Side-chain replacements in a minibinder against a DUF6036 domain-containing protein

A loop methionine, followed in the chain by a leucine, a proline and a phenylalanine, marked the site addressed on the target, a bacterial DUF6036 domain-containing protein. The binder was a three-helix design of 65 residues. All structures and outcomes described here were computed predictions, and none was tested experimentally.

Target sequence: MTPLERALIALARRLSEIKVSYMLVGGMANAVWGEPRATLDIDVTVWVADEDIDRLVPALAREFTPRIDHPRRFIEETRVLPLRTTEGVNIDMIFGMLPFEQEAIERAVPVRIRGTEVRCCTPEDLILLKIISDRPQDRSDARGILLRRLADLDLNYLEPRIRELAEALGRPDITDLWEGWKREA

Starting binder sequence: SEEEEDIQKILASLEKQLEAYKNVPEDKREAYEKAEKAYEEIRKEPNSATLLFLSVLFNEFFSVR

The predicted pose of the binder on its target:
Amino acid sequence: MTPLERALIALARRLSEIKVSYMLVGGMANAVWGEPRATLDIDVTVWVADEDIDRLVPALAREFTPRIDHPRRFIEETRVLPLRTTEGVNIDMIFGMLPFEQEAIERAVPVRIRGTEVRCCTPEDLILLKIISDRPQDRSDARGILLRRLADLDLNYLEPRIRELAEALGRPDITDLWEGWKREA
Amino acid sequence: SEEEEDIQKILASLEKQLEAYKNVPEDKREAYEKAEKAYEEIRKEPNSATLLFLSVLFNEFFSVR
């Protein structure tokens, strides 16, 4: 078991224990659904009411050390709580505020990592998050998920949302990328 | 409306994030300016899709190393 796996398991267990709704996102979620690549960090999105944030930081402090001096203020300013485990694994906890984020967390699915259930962003929602990113690695990740999961993806959910994003953003290239990737599949 | 109030709350949070980091280190200046430009354009006529794009953009700016 790697330090990364131990950190993810510890985080998932702690968030479940304190009843915080969450989903794994980013590179680790990509490792679940897509083409694996070297990933050093854990990213989660959480859904926490503003009045509950003050309780959350102390509840996490037993196993996870904030990487910044003033965690509550940093969350207020950035909606991120950067943490680090005793083995040096970085965790970014993103405090969701968009309806999409709350809904994605509700759609999240259990994935077993070394016998522990971890709530993971769906492959459809992960594609949505990555395809709108300007980072080439995120586009590559989205392509990898499509190529590996095409038979299982809910295209009736995913494709209208890709088109809506492309249209709303004035980014027809997003739709072009998606259709091109489907031809490769 | 509740939808309009939610949008304004999200925009206020994004503006607060931009203000918190207006004095970024040199190695993050390009990312900050991109985020600021996107925010200024999107806030004129925001919708769920453009707000999601901003959230992704901002999270990459603040979360990545």

Each variant was built on, and compared with, the best design up to that point, termed the template. Replacements always refer to the binder.

A20K replaced an alanine in the first helix that rested against target E77. The predicted effect on binding was downward, and the starting design remained the template. The lysine kept the contact and formed a salt bridge with E77, so the contacts did not explain the decline.

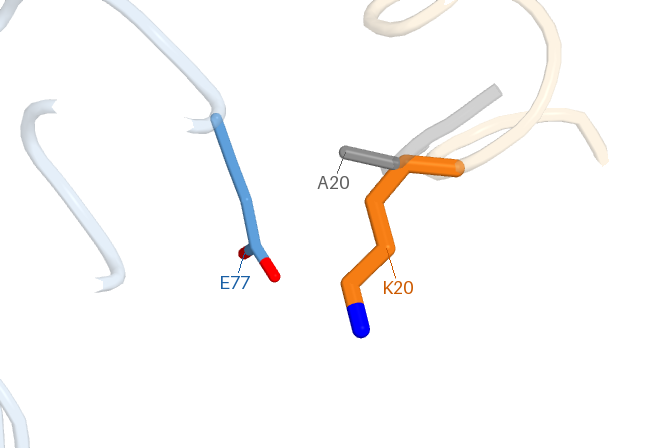
Binder replacement A20K beside target E77, with the old side chain in gray, the new one in orange and the target residue in blue. Here and below, any dashes link polar atoms that lie close in one sampled model; a bond that most other predictions lack is treated as absent in the text.

S48F replaced a serine in the third helix that had no consistent contact with the target. Once it was introduced, the modelled interaction strengthened greatly, and the variant became the template. The phenylalanine lay against target P99. Elsewhere, binder R65 gained a salt bridge with target D41, and binder A49 lost contact with target L165. Aromatic side chains pair well with proline rings, and this added nonpolar contact probably accounted for the gain.

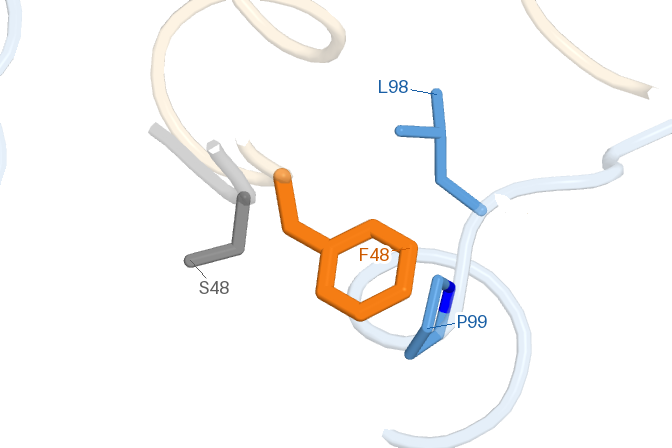
S48F with target L98 and P99.

V56W enlarged a third-helix valine that sat against target I132 and S133. The model indicated a much weaker interface, and valine was retained. The binder could not be placed on the target with confidence, so no new contacts could be assigned. The indole may have been too large for the space that valine occupied.

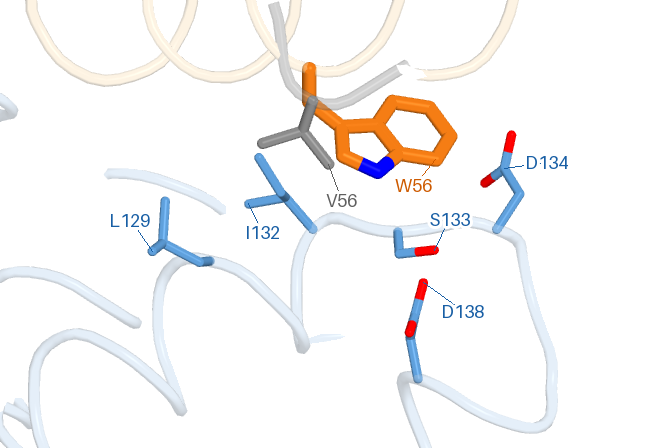
V56W with target L129, I132, S133, D134 and D138.

S55Y and S63K were made together. Binder S55, in the third helix, grazed target L98 and E101, while binder S63, in the tail beyond it, grazed target D92. Predicted binding moved downward, and neither replacement was kept. The tyrosine contacted target I94, L98 and E101 and formed hydrogen bonds with E101 and the target F95 backbone, while the lysine made a salt bridge with target D43. These added contacts did not account for the loss, which could not be assigned to either replacement.

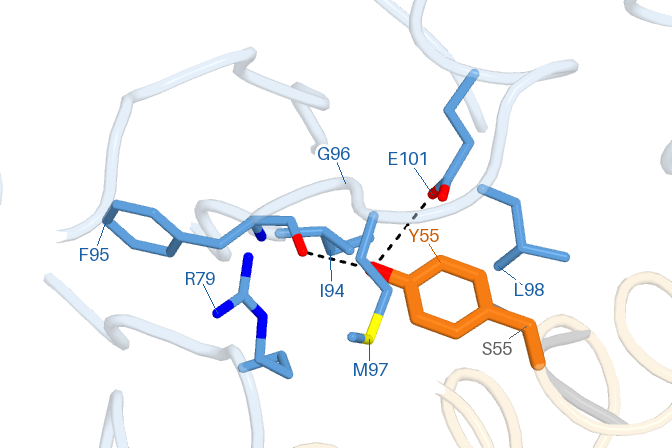
S55Y with target R79, I94, F95, G96, M97, L98 and E101.

S55L changed only the serine at the edge of target L98 and E101. With leucine in place, the computed interaction weakened sharply, and the template stood. The leucine did rest against target L98. A possible cost was the placement of a larger, wholly nonpolar group near the carboxylate of target E101, which favors water or a polar partner.

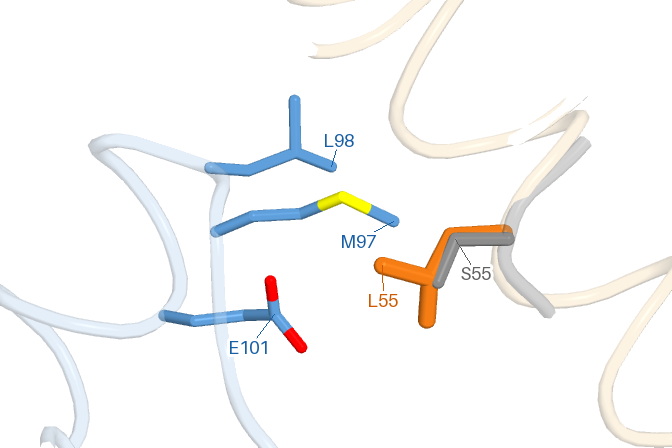
S55L with target M97, L98 and E101.

F48M exchanged the ring lying on target P99 for a flexible nonpolar chain. According to the model, the interface was about as strong as before, and phenylalanine stayed in the template. Methionine also covered P99, suggesting that hydrophobic contact mattered more here than aromaticity.

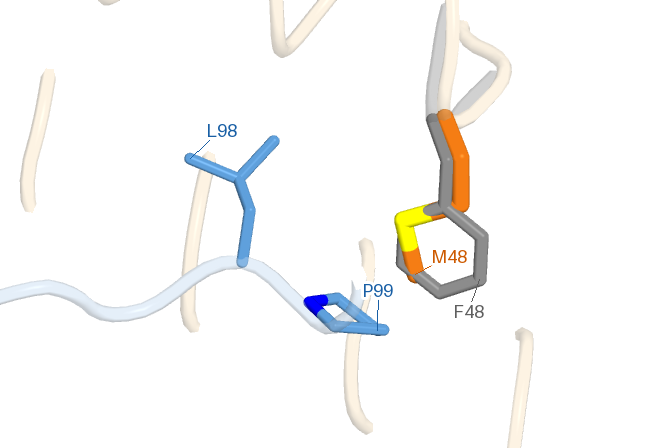
F48M with target L98 and P99.

F53Y was combined with R65F. Binder F53, in the third helix, touched target I132 and L169. The terminal binder R65 formed a salt bridge with target D41 but also lay near the like charge of target R135. The predicted direction was upward, and both replacements entered the template. The tyrosine preserved the nonpolar contacts and added a hydrogen bond to target D134, whereas the new phenylalanine found no regular partner. The hydrogen bond, relief of charge repulsion, or both may have helped, as the replacements were not examined separately.

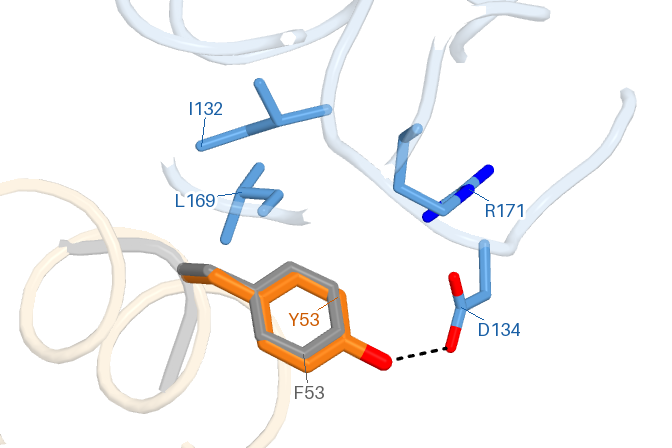
F53Y with target I132, D134, L169 and R171.

N59I replaced a third-helix asparagine in marginal contact with target I94. After this change the modelled interaction weakened, and asparagine was retained. The isoleucine settled against I94, and binder K34 gained contact with target D134. Although the pairing of isoleucines looked chemically suitable, it brought no net benefit, for reasons the contacts did not reveal.

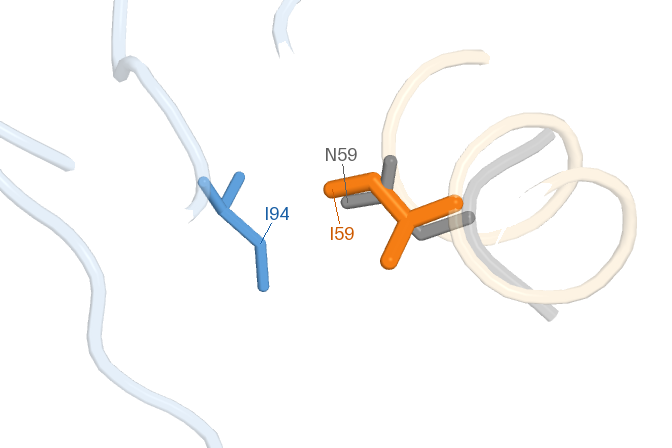
N59I with target I94.

Q17Y altered a first-helix glutamine that lay against target T78 and shared a backbone-to-backbone hydrogen bond with target E77. The model reported a weaker interface, and the variant was set aside. The tyrosine only brushed E77, with both the hydrogen bond and the T78 contact gone. Binder K34, L52 and F62 gained contacts with target D134, L98 and V80, respectively. The bulky ring probably disturbed the close approach of the backbones, at a cost these gains did not offset.

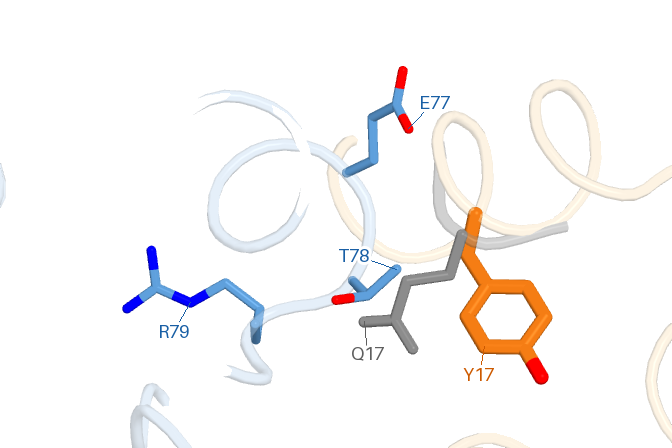
Q17Y with target E77, T78 and R79.

S13F replaced a first-helix serine that touched target M97. Expected binding shifted downward, leaving the template unchanged. The phenylalanine reached target E77, T78 and R79 as well as M97, and binder K34 and L51 gained contacts with target D134 and L98, respectively. Binder Q17, however, traded its backbone hydrogen bond with target E77 for a bond to the T78 backbone. As with Q17Y, disruption of that backbone pairing may have outweighed the added contacts.

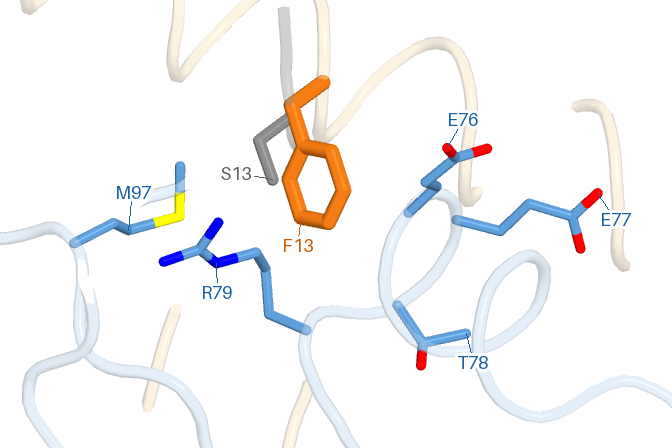
S13F with target E76, E77, T78, R79 and M97.

F62K replaced a phenylalanine at the end of the third helix that made no lasting target contact. Once lysine was introduced, the predicted interaction strengthened, and the replacement was carried forward. The lysine donated a hydrogen bond to the backbone of target T78. Binder F65 now lay against target I68 and F74, and binder K34 against target D134. The new polar link may have helped to seat the binder's C-terminal end.

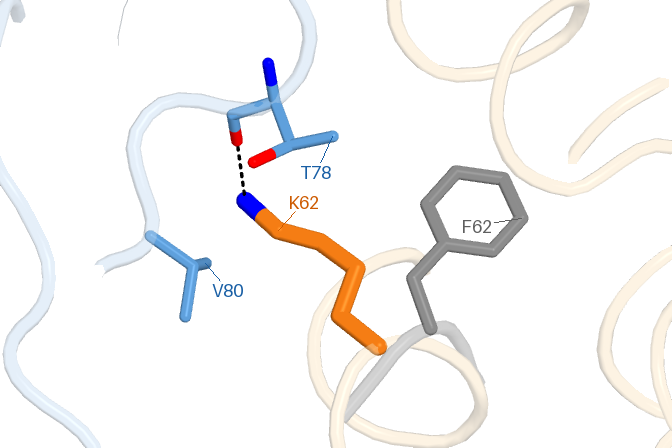
F62K with target T78 and V80.

K16R changed a first-helix lysine that skimmed target E76 and E77. In the model, interface strength was essentially unchanged, and lysine was kept. The arginine formed a hydrogen bond with the backbone of target E76. At such a peripheral position, the bond may have been worth little more than the bonds to water it displaced.

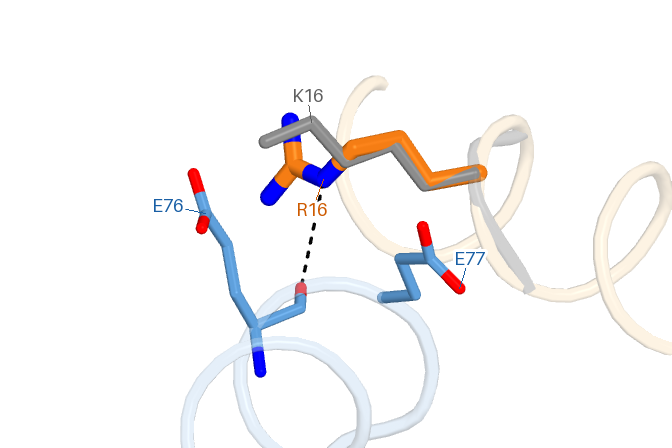
K16R with target E76 and E77.

K16R was then paired with S55N. In the template, binder K16 lay at the fringe of target E76 and E77, and binder S55 at the fringe of target L98. Predicted binding moved in neither direction to any clear extent, and the pair was not adopted. The arginine again bonded to the target E76 backbone, while the asparagine touched target L98 and hydrogen-bonded to target E101. Since K16R alone had been neutral, a modest polar side chain appeared to be tolerated at binder position 55.

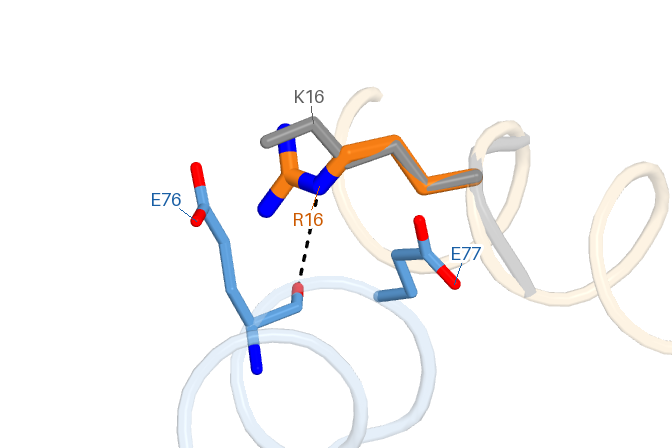
K16R, in the variant also carrying S55N, with target E76 and E77.

K34E and N47I were introduced together. Binder K34, in the second helix, formed a salt bridge with target D134, and binder N47, in a loop, made only glancing contact with target A168. With both in place, the computed interaction persisted at about the same strength, and the template was retained. The glutamate had no stable target contact, and the isoleucine remained marginal to A168. The salt bridge thus seemed dispensable, although compensation between the replacements could not be excluded.

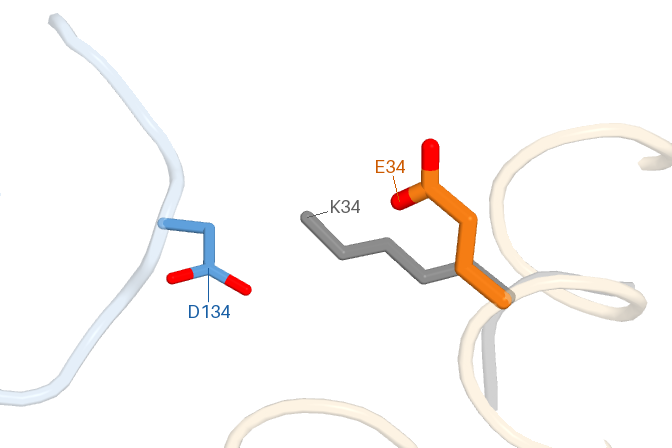
K34E with target D134.

S13N was combined with V56W, altering the serine beside target M97 and the valine against target I132 and S133. The model predicted a far weaker interface, and neither replacement was kept. The asparagine touched target R79 and M97 and hydrogen-bonded to the target E76 backbone. The tryptophan met target L129 in place of I132 and S133, and binder L52 gained contact with target L98. V56W was the likelier cause, given its large effect alone on an earlier template, while the contribution of S13N remained unresolved.

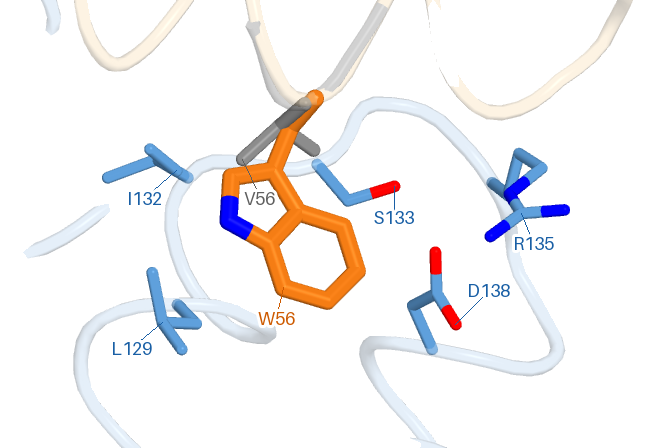
V56W with target L129, I132, S133, R135 and D138.

The best design overall carried S48F, F53Y, F62K and R65F. It ranked far above the starting design in predicted binding, and its interface was modelled with confidence.

Final binder sequence: SEEEEDIQKILASLEKQLEAYKNVPEDKREAYEKAEKAYEEIRKEPNFATLLYLSVLFNEFKSVF

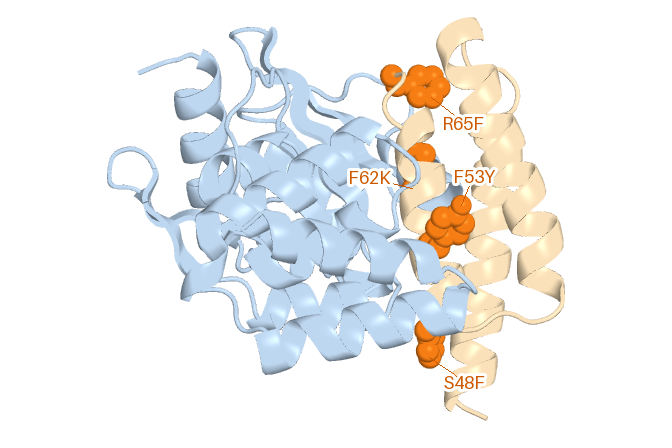
The final complex, with the target in pale blue, the binder in pale orange and the side chains that differ from the start as orange spheres.

Taken together, the predictions favored a nonpolar center, with binder I10 and L14 at target M97, binder L52 at target F100 and I132, and a sizeable hydrophobic residue, phenylalanine or methionine, at binder position 48 over target P99. Compact valine suited binder position 56 against target I132 and S133. Around this center, the favored design held hydrogen bonds from binder Q17 and K62 to the target backbone at E77 and T78. Binder Y53, spanning target D134 and L169, and binder F65, finally seated on target I68 and F74, were supported only as a pair.

The predictions disfavored bulky aromatic residues at binder positions 13, 17 and 56, lysine at 20 and isoleucine at 59, and they preferred a small polar residue to leucine at 55. Extra salt bridges or contacts were not in themselves a sign of stronger predicted binding. The favored changes gave unengaged positions a suitable partner while leaving the close fit at binder positions 13, 17 and 56 undisturbed.